A methionine on one of the target's strands, its flexible, greasy side chain within reach of an antibody loop, marked the binding site in this study. The target was a PqqD family protein from Chloroflexota, possibly a single domain of it, and the binder was an antibody Fv. All structures and all changes in binding came from computation, not from measurement.

Target sequence: MLTLDTYIVPSPAAIGQLLEREAVVMLPQQGTVKVLNEVGARIWTLADGTRTAGAIAAIICTEYDTDLPQAETDVLLFGNELARHGIIAIHGPNATSC

Starting heavy (VH) and light (VL) chains: VH: QVQLQESGPGLVKPSETLSLTCTVSGGSISGGLSVWGWIRQPPGKGLEWIGSILNLRLTLYNPSLKSRVTISVDTSKNQFSLKMNSMTAADTAVYYCARGSLGRRGEEYRINDFYFDYWGQGTLVTVSS VL: QSALTQPPSVSGAPGQRVAISCTGSSANIGAGYYVHWYQQLPRTAPKLLIYGNSNRPSGVPDRFSGSQSGTSASLVITGLQPEDEADYFCQSFDKSVSSEVFGTGTKVTVL

This is the structural model for those sequences.
Amino acid sequence: MLTLDTYIVPSPAAIGQLLEREAVVMLPQQGTVKVLNEVGARIWTLADGTRTAGAIAAIICTEYDTDLPQAETDVLLFGNELARHGIIAIHGPNATSC
Amino acid sequence: QVQLQESGPGLVKPSETLSLTCTVSGGSISGGLSVWGWIRQPPGKGLEWIGSILNLRLTLYNPSLKSRVTISVDTSKNQFSLKMNSMTAADTAVYYCARGSLGRRGEEYRINDFYFDYWGQGTLVTVSS
Amino acid sequence: QSALTQPPSVSGAPGQRVAISCTGSSANIGAGYYVHWYQQLPRTAPKLLIYGNSNRPSGVPDRFSGSQSGTSASLVITGLQPEDEADYFCQSFDKSVSSEVFGTGTKVTVL
Repeated sequence: MLTLDTYIVPSPAAIGQLLEREAVVMLPQQGTVKVLNEVGARIWTLADGTRTAGAIAAIICTEYDTDLPQAETDVLLFGNELARHGIIAIHGPNATSC
Repeated sequence: QVQLQESGPGLVKPSETLSLTCTVSGGSISGGLSVWGWIRQPPGKGLEWIGSILNLRLTLYNPSLKSRVTISVDTSKNQFSLKMNSMTAADTAVYYCARGSLGRRGEEYRINDFYFDYWGQGTLVTVSS
Repeated sequence: QSALTQPPSVSGAPGQRVAISCTGSSANIGAGYYVHWYQQLPRTAPKLLIYGNSNRPSGVPDRFSGSQSGTSASLVITGLQPEDEADYFCQSFDKSVSSEVFGTGTKVTVL
């Protein structure tokens, strides 16, 4: 479902916080807490509804030792994981709100 | 090495508000995956959980007390606090503050599986006219 | 009524084994919530003894062990020592009342 033109926003059901280089995301309705590693926490932080997955991958590519195709693959895989766990929501390329 | 110390009045009149503060030393209240809680024990009786704040963001309360309890944090003073309105004689107890951790199940933590690994010494609060 | 029931007292001679039950229900232990155990020496604060059903924090002797089966949990003390004379409490979450609950407490007496 997630493509490079897809916008990624935080889910309103998730309570997230950066803790050093990791993110702690609490999901009260599910009764669970997810801990995202450094790269995952960075992707999650960038997923504020103003960026497509492709834009996030470009930033990851400049910030980490990877190339653009690998960053794009990692962002798509990780974004789909976050969406499956209810941590983010996915909006299409022509979303009407920001 | 984390140490907790409760402070506040030992005597409260009926219908008044209890205010207690827990001062944390030997560690930061903001560190890690943290749980900060309040537990009470009436003299000669068992333990009752009052509430906890998880990762400084999610506050959970015992539903039987929720309508009159507030837990808050002051990170600049490395403290967290308890307010309990409308005190009665039944609220006479030793009040403990405690630090805890979330229970872990593989790579997943559960919000409700927390436990308390460091406790303050406790402070007796008597509700009397 | 507490959702977690413990025997009011158990006793043993030094060196013997005692077991303390924590009887719950399908709303707490039987729903898969962890059981934690605390020791409370006379006139002191509780101290964590066991967490996550069976894990010992650093500094707790290996003669203390915890287990869980079905809707119940058990704390076992082997090689009972005079300093083990204390009150012992279990803790779990109960989803029917949406609260952390502590067990009714067990006084261990060393004969």

Numbering ran sequentially along each chain, not by an antibody scheme. At the start, heavy Leu33 in CDR-H1 rested on target Val24. In CDR-H2, heavy Asn55 hydrogen-bonded to target Gln17 and lay against that methionine, Met26, while heavy Arg57 and Leu58 met target Ile15 and Pro28. CDR-H3 followed the target strand from Gly31 to Val35. Each design was made from, and compared with, the best so far, called the parent sequence.

Design 1, heavy Leu33Ser + Leu58Met + Ile111Val, was a poorer predicted binder than the parent sequence. The leucines had covered target Val24 and Pro28, and heavy Ile111 had lain along target Gly31, Thr32 and Val33, with a backbone hydrogen bond to Gly31. Serine and valine offer less nonpolar surface, a plausible cost, but the variant could not be placed reliably and no single edit could be blamed.

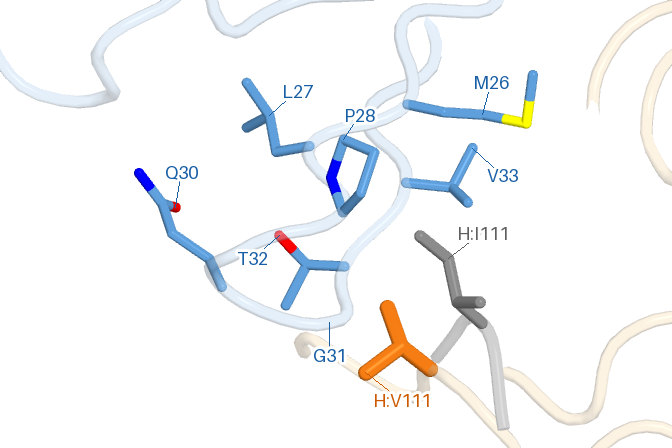
Heavy Ile111Val laid onto the parent's pose near target Met26, Gly31, Thr32 and Val33, with the old side chain gray, the new one orange and target residues blue. Here and below, any dashes link polar atoms that lie close in one sampled model; the text follows the consensus of the predictions, so the two can differ.

Design 2, heavy Gly32Ile + Leu33Val + Arg57Thr, performed about like the parent sequence in silico. Heavy Gly32 had only grazed target Leu19, whereas the other two residues had engaged Val24 and Ile15. The new pose was uncertain, leaving open whether the shorter side chains were harmless or were offset by the added isoleucine.

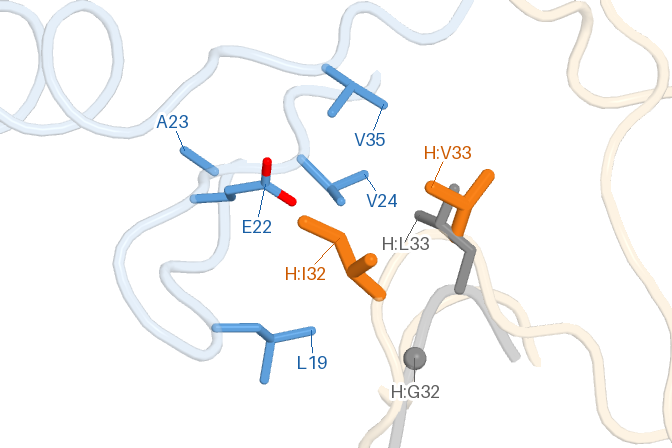
Heavy Gly32Ile + Leu33Val, with target Leu19, Val24 and Val35.

Heavy Leu33Val + Tyr109Ile + Ile111Phe made design 3 inferior by the score. Heavy Tyr109 had hydrogen-bonded backbone to backbone with target Val33, while its side chain covered Val33 and Val35. These edits reshaped the nonpolar side chains facing that strand and Val24, which may have spoiled the fit, although no dependable pose emerged.

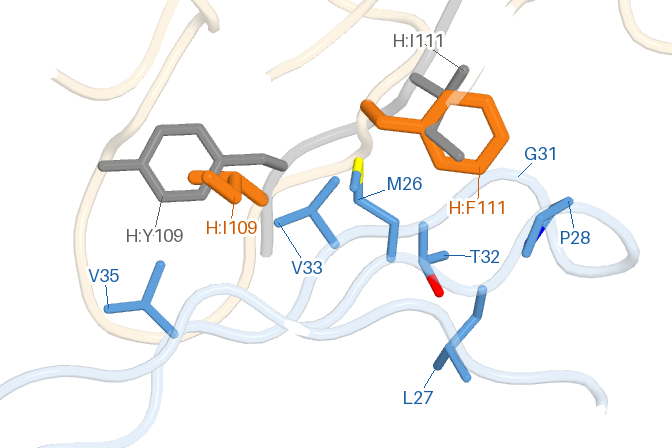
Heavy Tyr109Ile + Ile111Phe beside target Met26, Gly31, Val33 and Val35.

With heavy Val35Leu + Arg104Glu, design 4 was expected to bind about as well as the parent sequence. Neither original residue, in CDR-H1 and CDR-H3 respectively, had held a lasting contact with the target. That may be why even a charge reversal made little difference, though the variant's placement was unsure.

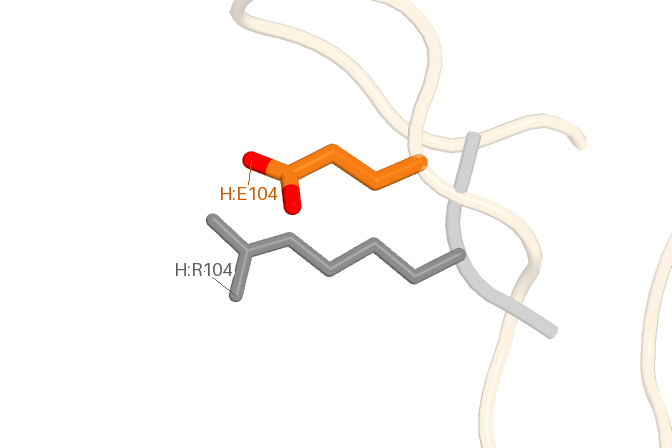
Heavy Arg104Glu, with no target residue close enough to be drawn.

Design 5, heavy Gly32Glu + Tyr109Leu, came out level by the score. The glutamate merely brushed target Leu19, as glycine had. Heavy Leu109 kept the backbone bond and side-chain contact with target Val33 but no longer reached Val35. Elsewhere, heavy Arg57 gained a hydrogen bond to the backbone of target Gly16, and heavy Glu108 lost its salt bridge to target Lys34. An aromatic ring at heavy position 109 therefore seemed dispensable.

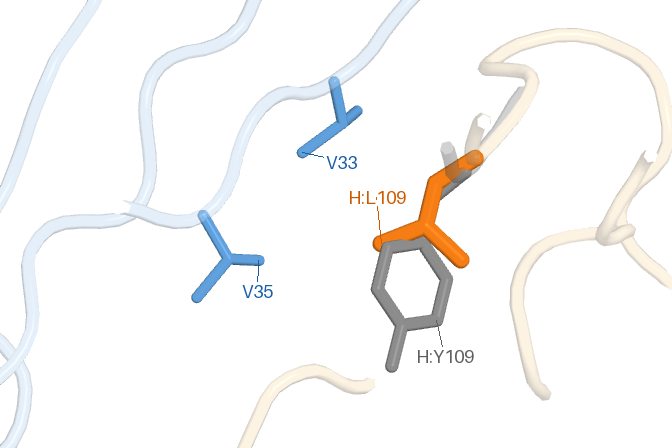
Heavy Tyr109Leu next to target Val33 and Val35.

Design 6, heavy Leu56Asn + Arg110His with light Val97Ile, outperformed the parent sequence in silico and replaced it. Heavy position 56 and light position 97 had no persistent target contact before or after. Heavy Arg110 had skimmed target Gly31 and Thr32, and histidine skimmed only Gly31. Heavy Arg57 acquired the hydrogen bond to target Gly16, but that bond had also appeared in design 5 without a net benefit, so the contacts did not clearly explain the gain.

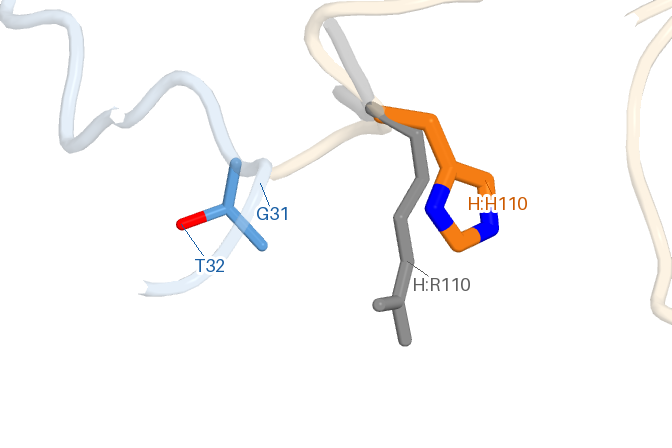
Heavy Arg110His near target Gly31 and Thr32.

Heavy Asn55Gln + Leu102Val + Tyr109Arg, in design 7, gave a far poorer predicted binder with no trustworthy pose. Heavy Asn55 had bonded to target Gln17 while touching Met26, and glutamine carries the same amide one carbon farther out. Heavy Leu102 had been only lightly in touch with target Val33, but arginine at heavy position 109 brought a charge to a residue that had sat directly on that valine. A displaced amide or a poorly accommodated charge could have contributed.

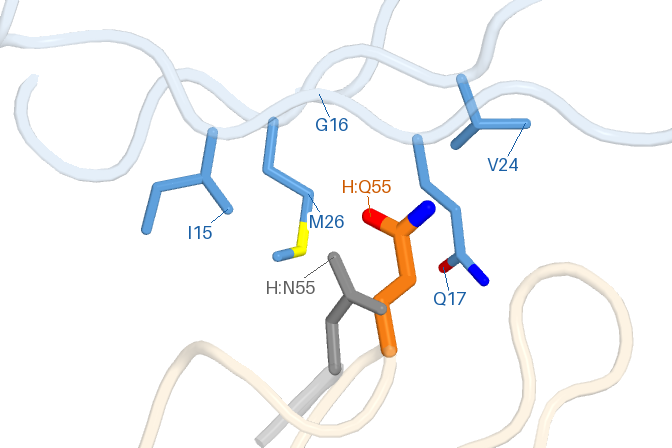
Heavy Asn55Gln among target Ile15, Gln17, Val24 and Met26.

Design 8, heavy Leu54Tyr + Tyr109Trp + Ile111Phe, underperformed by a wide margin in silico. In the parent sequence, heavy Leu54 and Ile111 both leaned on target Met26, and heavy Tyr109 and Ile111 both on Val33. Every replacement was a larger aromatic residue, so crowding was a reasonable inference, but there was no reliable pose to confirm it.

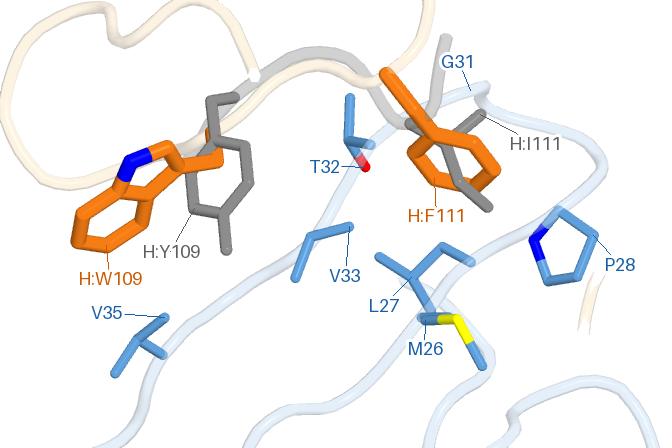
Heavy Tyr109Trp + Ile111Phe with target Met26, Gly31, Val33 and Val35.

The single edit heavy Ile111Ala left design 9 expected to be a much weaker binder. Isoleucine had fitted against target Met26, Gly31, Thr32 and Val33. Alanine can still form a backbone hydrogen bond but supplies only a methyl group for packing, and the model no longer settled on a clear pose. Together with the setbacks of designs carrying valine or phenylalanine here, this suggested a need for isoleucine's particular size and shape.

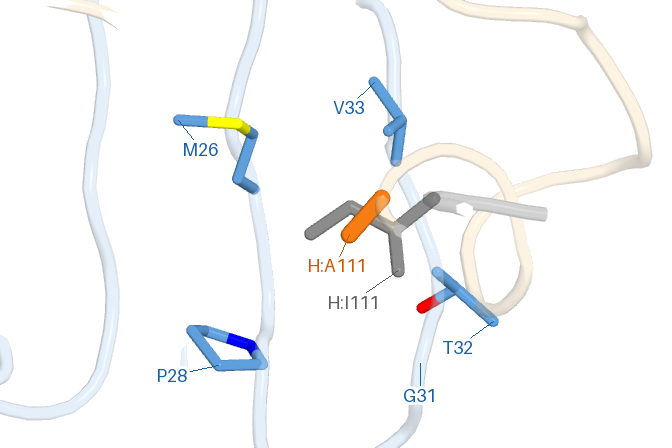
Heavy Ile111Ala laid onto the parent's pose, with target Met26, Gly31, Thr32 and Val33.

Design 10, heavy Gly106Leu + Glu107His, was greatly inferior by the score. Heavy Gly106 had just reached target Val35, and heavy Glu107 had formed a backbone hydrogen bond with it. Glycine permits turns that leucine resists, and histidine removed a negative charge near target Lys34. Either might have unsettled CDR-H3, but the variant's position remained in doubt.

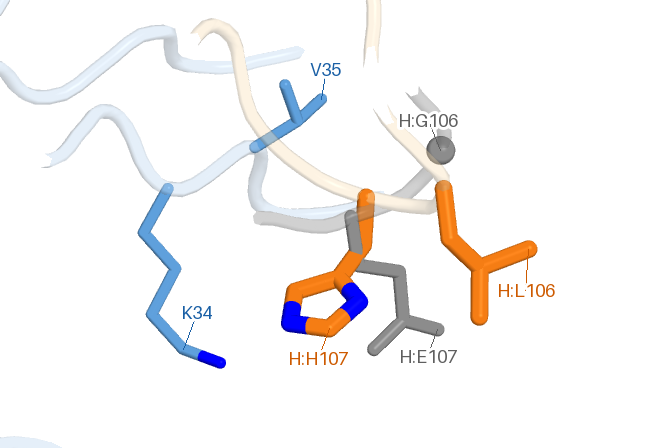
Heavy Gly106Leu + Glu107His laid onto the parent's pose beside target Lys34 and Val35.

Heavy Leu33Gln + Asn55Arg + Ile111Val made design 11 a much poorer predicted binder. A polar amide replaced the leucine on target Val24, a long cation replaced the hydrogen-bond partner of target Gln17, and the side chain against target Met26 and Val33 lost a carbon. With all three heavy loops altered and no credible pose, the effects could not be separated.

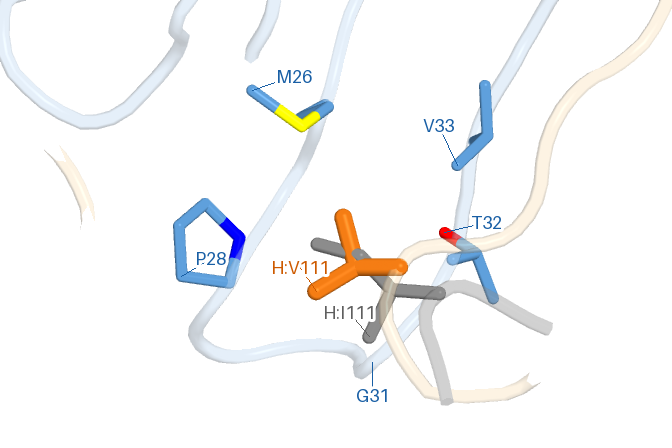
Heavy Ile111Val laid onto the parent's pose, facing target Met26, Gly31, Thr32 and Val33.

Design 12, light Glu100Gln, was superior by the score and became the parent sequence. This CDR-L3 position made no sustained target contact with either side chain, so removing its charge presumably acted indirectly. Heavy Arg57 gained contact with target Gln17 and Met26, and heavy Leu102 with Val33. Meanwhile heavy Leu54 left Met26, heavy Asn55 stopped packing against Gln17, and heavy Glu107 lost its backbone bond to Val35. This mixed exchange offered no simple explanation.

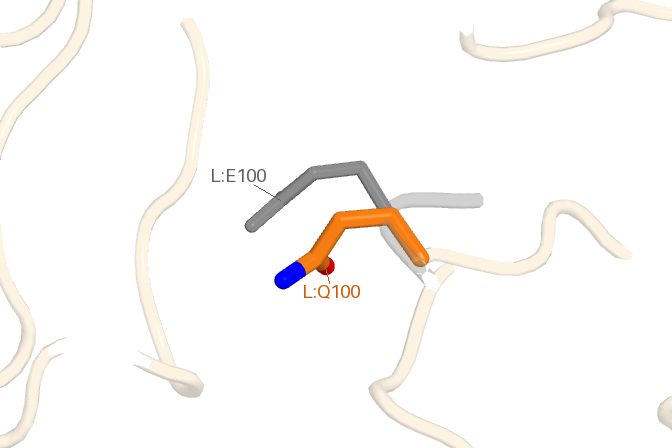
Light Glu100Gln, with no target residue near enough to be shown.

With heavy Glu108Leu + Phe114Gln, design 13 was expected to be a stronger binder, and both edits were carried forward. Heavy Glu108 had lain against target Thr32 and Lys34, forming a salt bridge with the lysine. Leucine gave up the bridge, kept both neighbours and also reached His85 on a target helix. Heavy position 114 stayed out of steady contact.

Elsewhere, heavy Leu33 spread onto target Val33 and Val35 and heavy Leu54 returned to Met26, while heavy Arg57 lost its bond to Gly16 and heavy Leu102 slipped off Val33. Lysine has a long hydrocarbon stem, and covering it may have been worth more than an exposed ion pair, although the leucine was never tested alone.

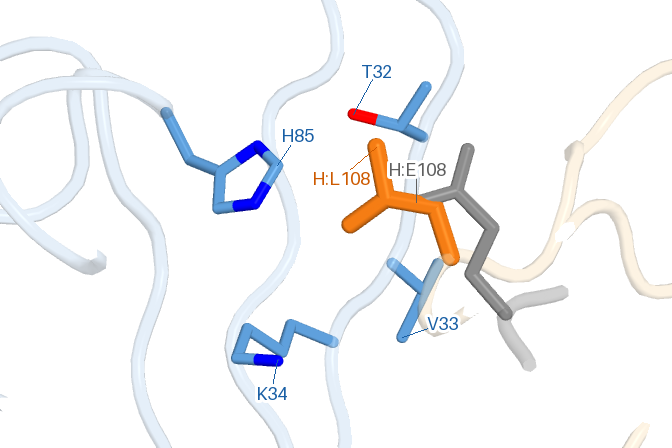
Heavy Glu108Leu with target Thr32, Lys34 and His85.

Design 14, heavy Leu58Phe, underperformed in silico. The ring met target Met26 and Pro28 just as leucine had, and heavy His110 gained contact with Thr32. However, heavy Arg57 came away from target Ile15, and heavy Ile111 from Val33. The bulkier residue appeared to keep its own partners at the expense of packing elsewhere.

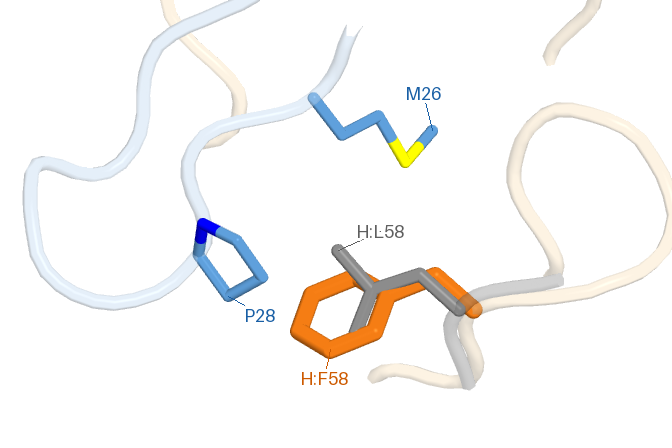
Heavy Leu58Phe against target Met26 and Pro28.

Heavy Ser30Ile left design 15 essentially unchanged as a predicted binder, and it was not kept. The CDR-H1 serine had been at the fringe of target Leu19, and isoleucine found no stable partner, although heavy Asn55 added a hydrogen bond from its backbone to target Gln17. Extra nonpolar surface presumably earned nothing because it had nothing to cover.

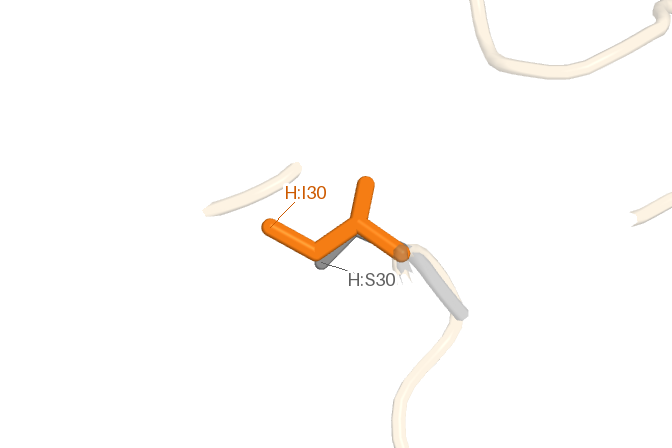
Heavy Ser30Ile, with no target residue close enough to appear.

Design 16, heavy Leu58Pro, was expected to be a far weaker binder. Proline lost leucine's hold on target Met26 and Pro28. Heavy Leu54 and Asn55 also parted from Met26, and the hydrogen bond between heavy Asn55 and target Gln17 disappeared, with only a new contact between heavy His110 and target Thr32 in return. Proline is short and restricts the backbone, so it probably disturbed much of CDR-H2.

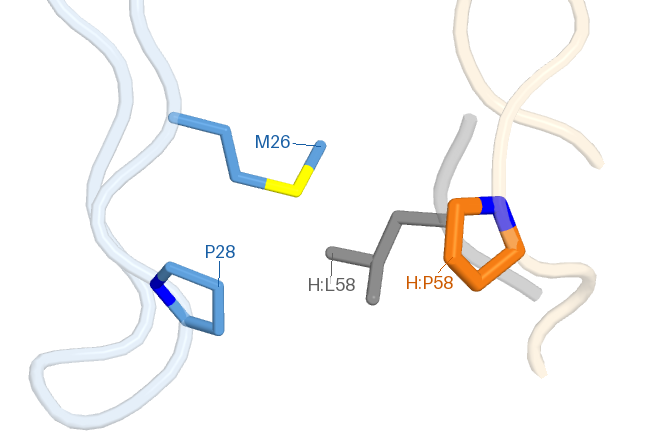
Heavy Leu58Pro near target Met26 and Pro28.

Heavy Arg57Asn rendered design 17 inferior by the score. Arginine had stretched across target Ile15 and Gln17, whereas asparagine lay on Met26 instead. The bond from heavy Asn55 to target Gln17 was lost, as was the contact of heavy Ile111 with target Val33. Arginine's reach seemed useful in this parent sequence, though it was not a universal requirement, since design 2 had carried threonine here alongside other edits with no net loss.

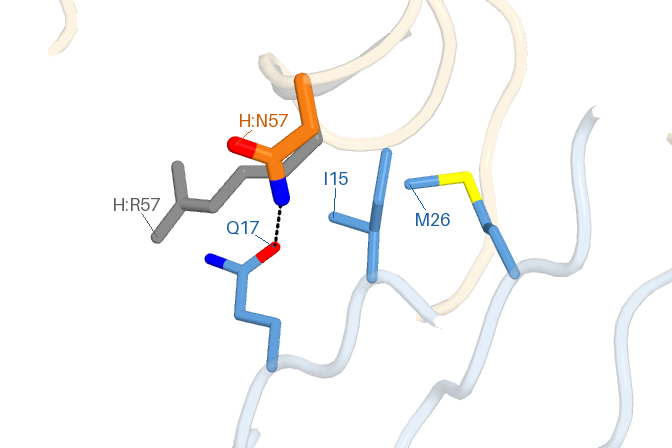
Heavy Arg57Asn with target Ile15, Gln17 and Met26.

Design 18, heavy Arg57Glu + Glu107Arg + Leu108Phe, was a far poorer predicted binder. Heavy Glu57 made only glancing contact with target Ile15, Gln17 and Met26. In the parent sequence, heavy Glu107 had formed a salt bridge with target Lys34 while sitting near the like-charged Glu81, and arginine paired with Glu81 instead. Heavy Phe108 retained leucine's contacts with target Thr32, Lys34 and His85, but heavy Ile111 lost Val33. The attractive-looking new ion pair apparently could not offset the other changes.

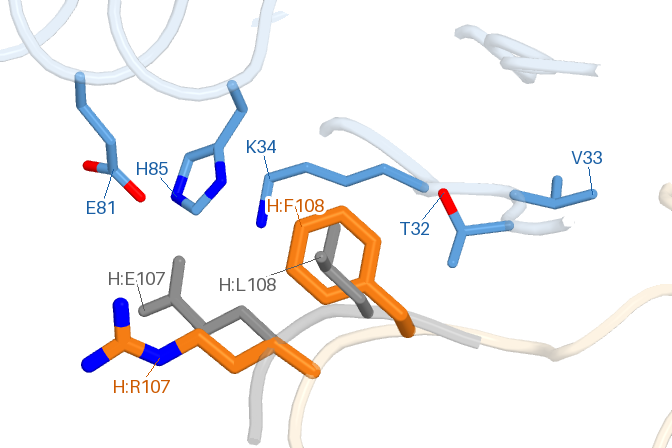
Heavy Glu107Arg + Leu108Phe with target Thr32, Lys34, Glu81 and His85.

The best overall was design 13, which combined heavy Leu56Asn + Glu108Leu + Arg110His + Phe114Gln with light Val97Ile + Glu100Gln. It was expected to be a much stronger binder than the starting design, and its interface was modelled with moderate confidence.

Final sequences: VH: QVQLQESGPGLVKPSETLSLTCTVSGGSISGGLSVWGWIRQPPGKGLEWIGSILNNRLTLYNPSLKSRVTISVDTSKNQFSLKMNSMTAADTAVYYCARGSLGRRGELYHINDQYFDYWGQGTLVTVSS VL: QSALTQPPSVSGAPGQRVAISCTGSSANIGAGYYVHWYQQLPRTAPKLLIYGNSNRPSGVPDRFSGSQSGTSASLVITGLQPEDEADYFCQSFDKSISSQVFGTGTKVTVL

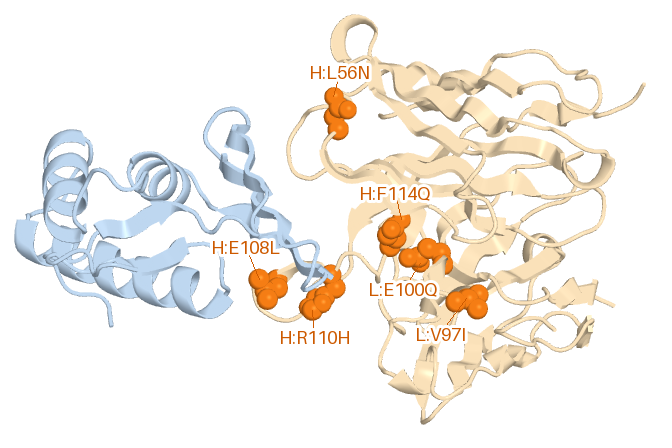
The whole final complex, with the target pale blue, the binder pale orange and side chains that differ from the start as orange spheres.

The predictions favored a mostly nonpolar heavy-chain surface, aligned to the target by backbone hydrogen bonds from heavy Tyr109 to Val33 and from heavy Ile111 to Gly31. The clearest side-chain preferences were isoleucine at heavy position 111 and leucine at heavy position 58, over target Met26 and Pro28. Heavy position 109 accepted tyrosine or leucine, and the long heavy Arg57 suited target Ile15 and Gln17.

With less direct evidence, the predictions favored a short amide at heavy position 55 for target Gln17, and aliphatic residues at heavy position 33 for Val24, Val33 and Val35, at 54 for Met26, and at 108 for Thr32, Lys34 and His85. Heavy Gly106 and Glu107 seemed best retained, the glutamate pairing with target Lys34. The light chain contributed no steady contact, yet removing its charge at position 100 helped in silico. The changes to avoid were shrinking heavy Ile111, placing proline at heavy position 58, forcing larger rings against target Met26 and, more tentatively, putting polar or charged groups against the target's valines.